# Variants of a nanobody against a TssQ family lipoprotein

## The starting design

The starting design was a 119-residue nanobody (VHH) that sat across helices and loops of a TssQ family T6SS-associated lipoprotein from a Rhodocyclaceae bacterium. All structures and binding outcomes described here were computed rather than measured.

Target sequence: MNFRLCRRVGTALIVLLLSACAARQGAAPVVDLGRNWQTAQLALEQGRQRYEQGRFDQAVMWLDEALTLGLRNTEDNVEAHKLAAFIACVQSRPDDCRRHFGELLAIDPDFELARAEVGHPMWGPVFREVKRSATAR

Starting nanobody: QVQLQESGGGLVQAGGSLRLSCAASGFTISTADLGWYRQAPGKEREFVAWINLFGNTKYADSVKGRFTISRDNAKNTVYLQMNSLKPEDTAVYYCARYNIRRPSGDFYWGQGTQVTVSS

Computed backbone of the complex, before any changes:
Amino acid sequence: MNFRLCRRVGTALIVLLLSACAARQGAAPVVDLGRNWQTAQLALEQGRQRYEQGRFDQAVMWLDEALTLGLRNTEDNVEAHKLAAFIACVQSRPDDCRRHFGELLAIDPDFELARAEVGHPMWGPVFREVKRSATAR
Amino acid sequence: QVQLQESGGGLVQAGGSLRLSCAASGFTISTADLGWYRQAPGKEREFVAWINLFGNTKYADSVKGRFTISRDNAKNTVYLQMNSLKPEDTAVYYCARYNIRRPSGDFYWGQGTQVTVSS
């Protein structure tokens, strides 16, 4: 492979590679989030089922997977963070509980826990404090 | 059918002790979060003590070090040991259950038992 041919092919290949790299990099930042959203929804459903079964360690694993893959709509993101926060708070992991409520409120600043949920003594006070801090900004 | 039956309330002198009981039926207490709230005349119901299904407890600041929540799974009963009682502890005490496994769980309340602390 001679150096001049590599430079010309490299230039056209650099344009194509820059276009391909830019296309891959440009398309890669999306990471085809549209394709991953169906898998994220399945993960959220698994997380919800494990939560309702009382298998909280498994629930957290599925909820974290759903959030990593990327959920499409606000309601699903809020649910994933809410359930993860509930688990963290009742398992004495208050930093994780605060983080999930903080991320929830970054997605939906007007979110309120349901009346029955807000009164829970382990996560209710944490949610109110995180929301107070968020709304003070 | 879920039922919570409180007992053990009464009149006691300041500095005294009482033990409240909450006998549960229609569910197994080891699968639920349970605790105690109280309501003084003219005031809103306030949190007192909590024990979750993992055995983790929480107390209101006003009762820490004086009150102890516990459970007896064999009797399906939750207890509140109240020591060093003060007139400010006078209230109707309610047993409460919460099903944490339902995302939008709800509280179930007993009928309450009166505690009166005289000075």

Residues are numbered sequentially along each chain, not by an antibody scheme.

The target loop from Gly119 to Met122 took hydrogen bonds from binder Asp33, Tyr37 and Lys58 and lay against binder Phe47, Trp50 and Phe107. In CDR2, Asn52 and Asn56 bonded to the backbone of target Val90, with binder Phe54 alongside. CDR3 reached from target Tyr51 and Glu52 across to target Ala116 and Trp123.

## N52T

The thing to know about N52T is that it greatly strengthened the predicted interaction relative to the start. In CDR2, Asn52 had hydrogen-bonded to the backbone of target Val90 and touched target Met122. Threonine kept both contacts and also rested against Val90. Its hydroxyl and methyl groups probably suited a site where a polar backbone lay among nonpolar side chains. This variant became the running best.

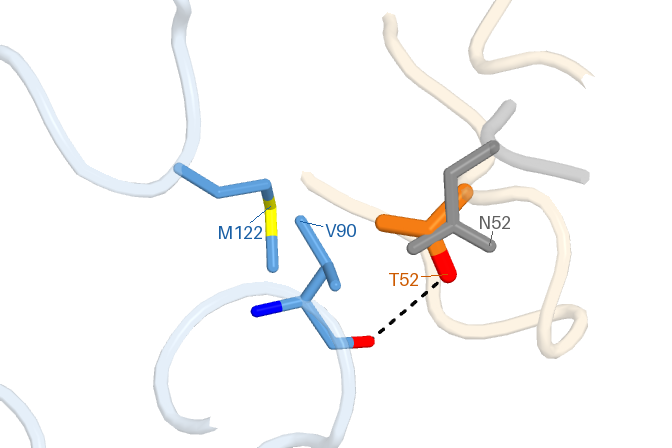
N52T with target Val90 and Met122, showing the old side chain in gray, the new one in orange and target residues in blue. Throughout, dashed lines are the polar contacts of just the one model drawn; the text follows the consensus of the predictions, so the two can differ.

## G105S

For the G105S variant, predicted binding improved over the running best. This CDR3 position only grazed target Ala116 as either residue. Elsewhere, binder Pro103 gained contacts with target Tyr51 and Phe86, while binder Trp50 lost one with target His120. The benefit may have been indirect, since replacing glycine restricts a loop's flexibility. The mutation was carried forward with N52T.

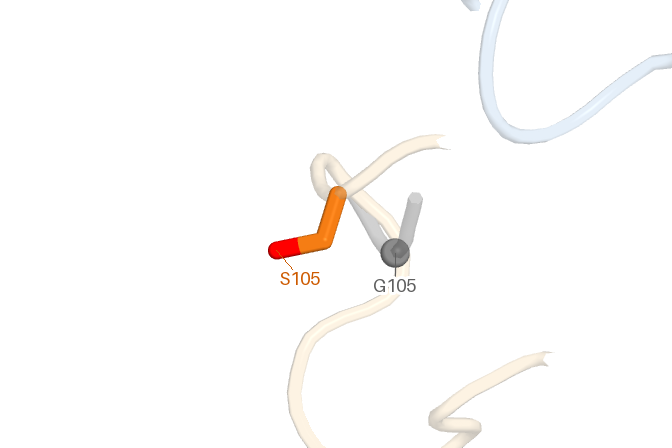
G105S, with no target residue near enough to be drawn.

## D33G

Once the binder acquired D33G, the complex was predicted to be far less stable. Asp33 in CDR1 had hydrogen-bonded to target His120, and glycine has no side chain to do so. The variant could not be placed reliably on the target, so the loss of that bond remained only a plausible explanation. Asp33 was retained.

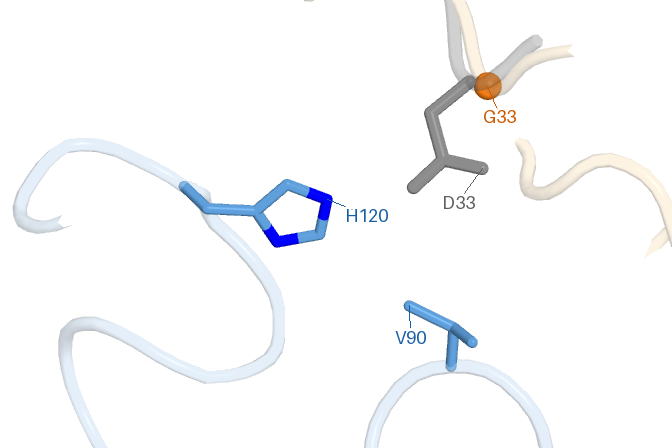
D33G laid onto the earlier design's pose, with target Val90 and His120.

## K58V

Relative to the running best, K58V seemed to leave modelled complex formation unaffected. Lys58 in CDR2 had bonded to the backbone of target Pro121 and lain against target Met122. Valine gave up the bond but touched both residues, while binder Trp50 lost contact with Met122. The new nonpolar contact may have offset these losses. The mutation was not kept.

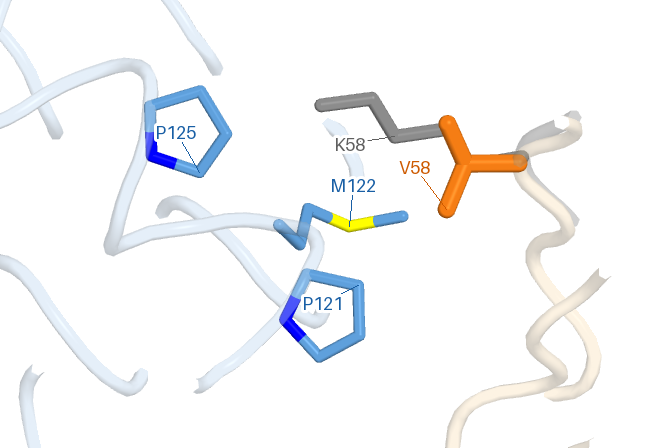
K58V with target Pro121, Met122 and Pro125.

## F54H

The main point about F54H is that it greatly weakened the predicted interaction. Phe54 in CDR2 had covered target Phe56, Val90 and Gln91, whereas histidine reached only Phe56 and Gln91. Its smaller, more polar ring was probably a poor match for this largely hydrophobic patch. The running best remained N52T/G105S.

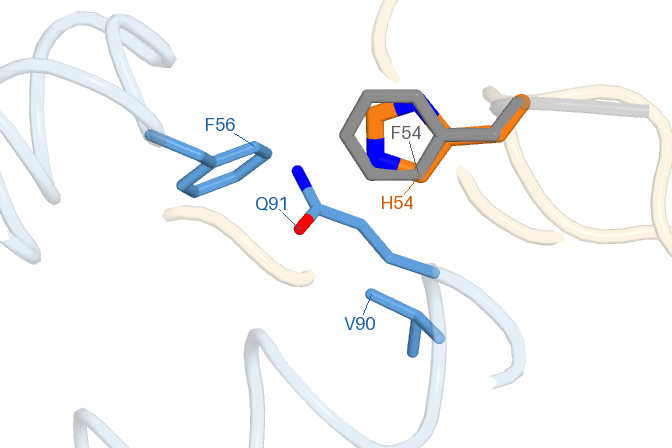
F54H with target Phe56, Val90 and Gln91.

## W50N

For the W50N variant, computed binding deteriorated sharply. Trp50 in CDR2 had spanned target Pro121 and Met122, but asparagine touched only Pro121. In CDR3, Tyr98 lost its bond to the backbone of target Ala116 and its contact with target Trp123, and binder Phe107 left target Gly119. New contacts formed from binder Tyr98 to target Pro121 and from binder Pro103 to target Trp123, but these apparently could not make up for the broad indole surface. Trp50 stayed.

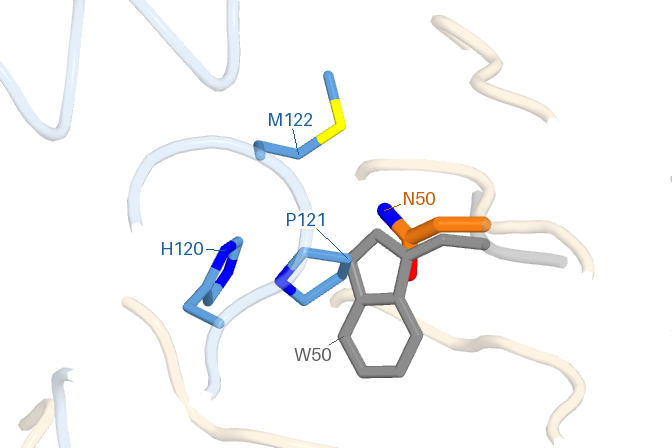
W50N with target His120, Pro121 and Met122.

## W50E

With W50E in the binder, the complex was expected to be much less stable than that of the running best. The nanobody shifted, and Glu50 touched target Phe56 and bonded to target Gln91 instead of covering Pro121 and Met122. Binder Phe47 moved from target Pro121 to Gln91 and Ser92, and binder Thr52 traded its bond to target Val90 for contact with target Gly54. The bond from binder Asp33 to target His120 also disappeared. A carboxylate was probably ill suited to the nonpolar surface that tryptophan had covered, and the mutation was dropped.

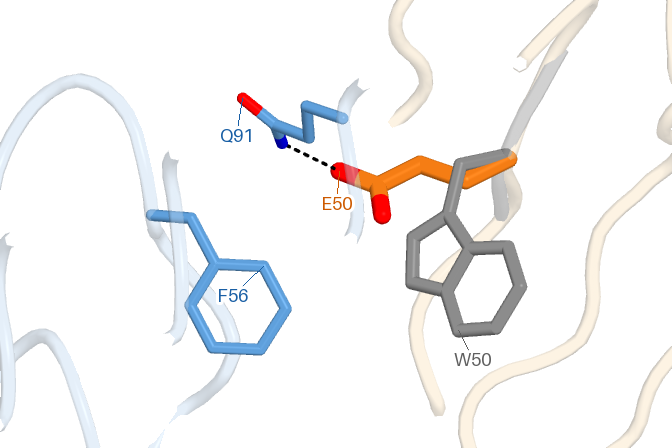
W50E with target Phe56 and Gln91, the old binder laid onto the new pose.

## P103H

Compared with the running best, P103H appeared to disfavor complex formation in the prediction. Pro103 in CDR3 had rested on target Tyr51 and Phe86. Histidine kept Tyr51 and exchanged Phe86 for target Arg48 and Leu83. Binder Trp50 and Asp106 picked up target His120 and Ala116, respectively, but binder Tyr98 lost its bond to the Ala116 backbone. Proline's rigidity may have held the loop in a shape that mattered more than the added contacts. Pro103 was retained.

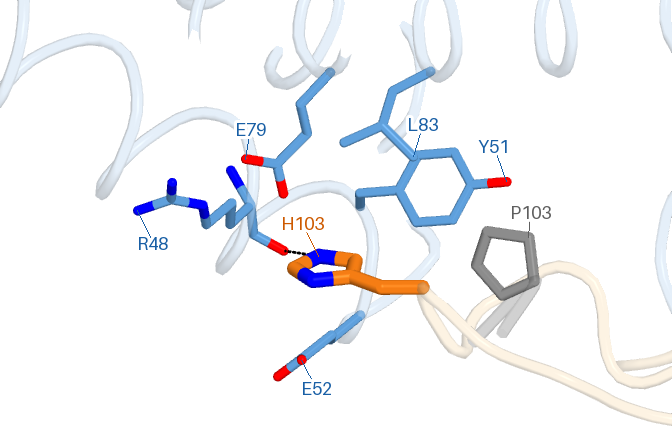
P103H with target Arg48, Tyr51, Glu52, Glu79 and Leu83, the old binder laid onto the new pose.

## F54T

The thing to note about F54T is that it weakened the modelled interaction. Threonine lost the contacts that this CDR2 ring had made with target Phe56, Val90 and Gln91, and formed a hydrogen bond to the Val90 backbone instead. That bond may explain why the penalty was milder than with histidine, although it did not appear to replace the hydrophobic packing. The running best was unchanged.

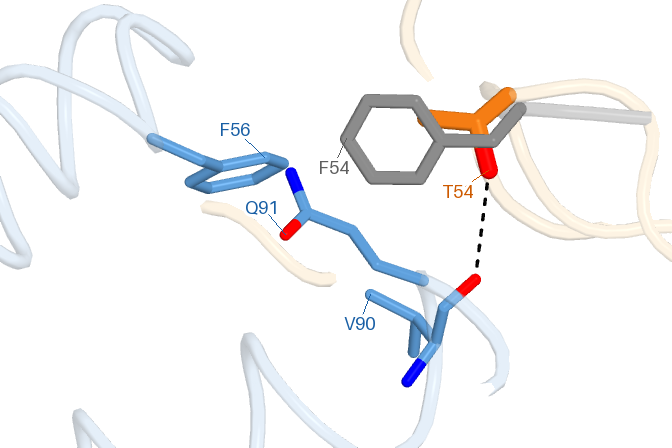
F54T with target Phe56, Val90 and Gln91.

## F54N

For the F54N variant, predicted binding deteriorated greatly. Asparagine only brushed target Phe56 and Gln91 and no longer rested on Val90. Binder Asn56 also lost a hydrogen bond to target Ser92, although binder Trp50 regained target His120. Together with histidine and threonine, this suggested that the site needed a large nonpolar side chain. Phe54 was kept.

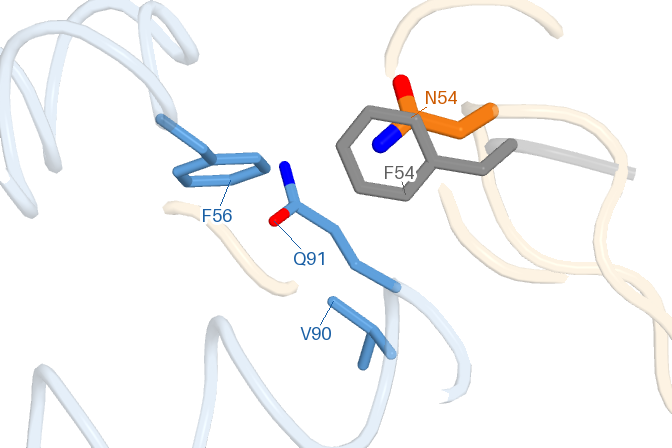
F54N with target Phe56, Val90 and Gln91.

## R101G

When the binder acquired R101G, the computed complex became less stable. Arg101 in CDR3 had lain along target Glu52 and Gly54, whereas glycine made only glancing contact with target Tyr51, Glu52 and Phe56. The mutation removed a long side chain and a positive charge near an acidic residue, either of which could have contributed. It was not carried forward.

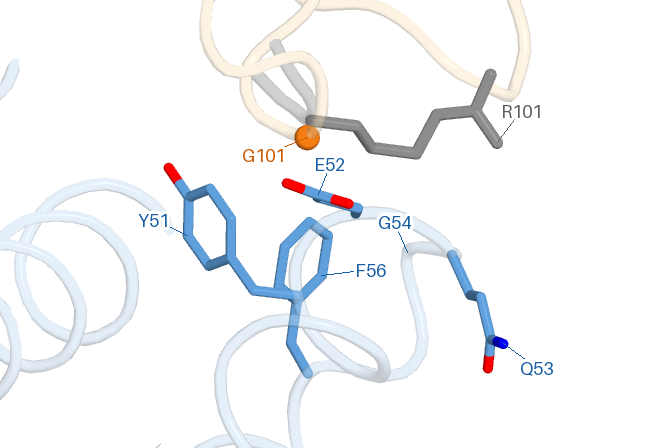
R101G with target Tyr51, Glu52, Gln53, Gly54 and Phe56.

## R101Y

Relative to the running best, R101Y was predicted to strongly disfavor complex formation. Tyrosine preserved the contacts with target Glu52 and Gly54 and added target Phe56, while binder Tyr98 gained packing against target Ala116. However, binder Thr52 lost its bond to the backbone of target Val90. Both replacements of Arg101 removed its charge, and the rigid ring may also have disturbed the seating of CDR2. Arg101 stayed.

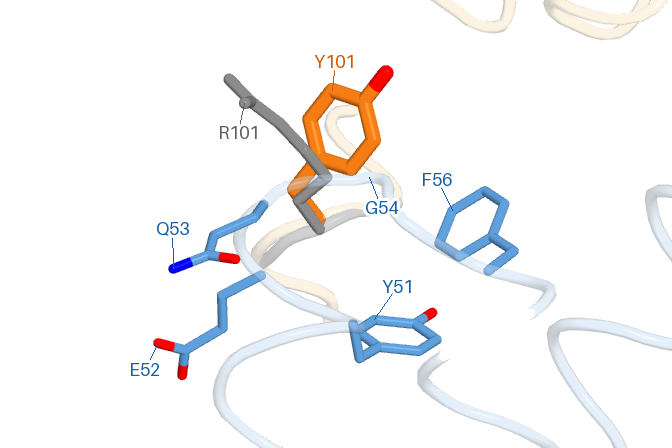
R101Y with target Tyr51, Glu52, Gln53, Gly54 and Phe56.

## A32Y

The main point about A32Y is that it strengthened the predicted interaction. Neither alanine nor tyrosine at this CDR1 position touched the target consistently. Elsewhere, binder Trp50 gained contact with target His120, and binder Pro103 with target Glu117. The larger side chain may have supported the neighboring loops, but no direct contact explained the result. N52T/G105S/A32Y became the running best.

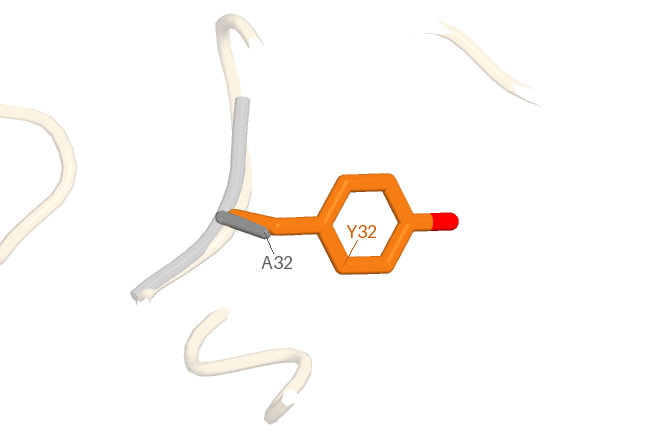
A32Y, with no target residue near enough to be drawn.

## S105R

For the S105R variant, modelled binding persisted essentially unchanged. Arginine, like serine, only skimmed target Ala116 from CDR3. Binder Tyr98 gained packing against Ala116 and binder Arg101 against target Phe56, while binder Pro103 lost target Glu117. The position seemed peripheral enough to tolerate a long, charged side chain. Ser105 was retained.

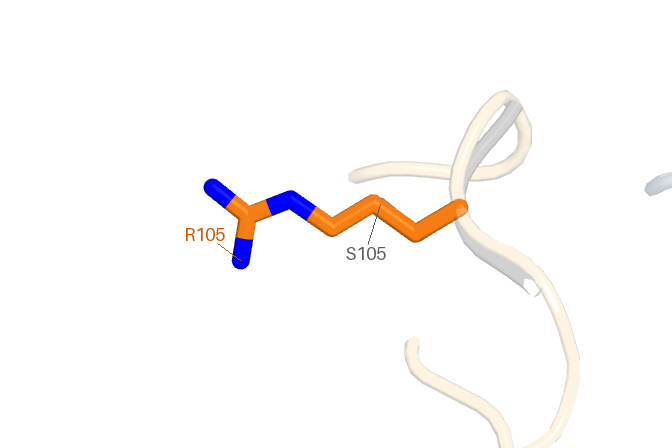
S105R, with no target residue near enough to be drawn.

## S105T

With S105T in the binder, the complex was expected to be about as stable as before. Threonine made the same marginal contact with target Ala116, and no other contacts changed. The similar results for serine, arginine and threonine suggested that replacing glycine mattered more than the particular side chain. The mutation was not adopted.

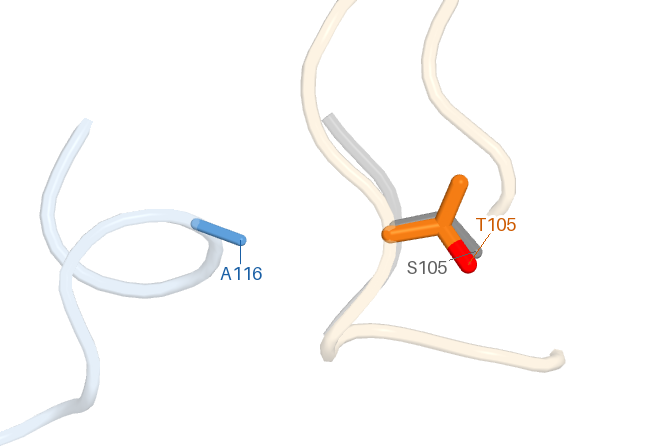
S105T with target Ala116.

## The final design

The best design overall was A32Y/N52T/G105S. It was predicted to bind far better than the start, and its interface was modelled with confidence.

Final nanobody: QVQLQESGGGLVQAGGSLRLSCAASGFTISTYDLGWYRQAPGKEREFVAWITLFGNTKYADSVKGRFTISRDNAKNTVYLQMNSLKPEDTAVYYCARYNIRRPSSDFYWGQGTQVTVSS

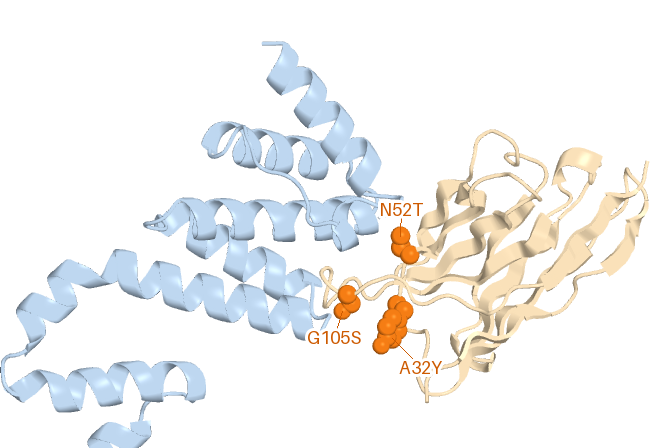
The whole final complex, with the target in pale blue, the binder in pale orange and side chains that differ from the start as orange spheres.

## What this target wants from a binder

The predictions favored large hydrophobic rings in CDR2, with Trp50 over target His120, Pro121 and Met122, and binder Phe54 over target Phe56, Val90 and Gln91. Short hydrogen-bonding side chains complemented them. Binder Asp33 engaged target His120, and binder Thr52 both bonded to and packed against target Val90.

In CDR3, the predictions favored the long, positive Arg101 beside target Glu52 and the rigid binder Pro103 against target Tyr51 and Phe86. Binder Tyr98 and Ile100 both lay against target Trp123 but were never varied. Tyrosine at binder position 32 and a residue other than glycine at 105 appeared to help indirectly, and position 58 accepted lysine or valine.

The changes to avoid, by these predictions, were smaller polar or charged residues at binder positions 50 and 54, glycine at 33 or 101, tyrosine at 101 and histidine at 103. The last two touched more of the target, but each came with the loss of a hydrogen bond to the target backbone elsewhere.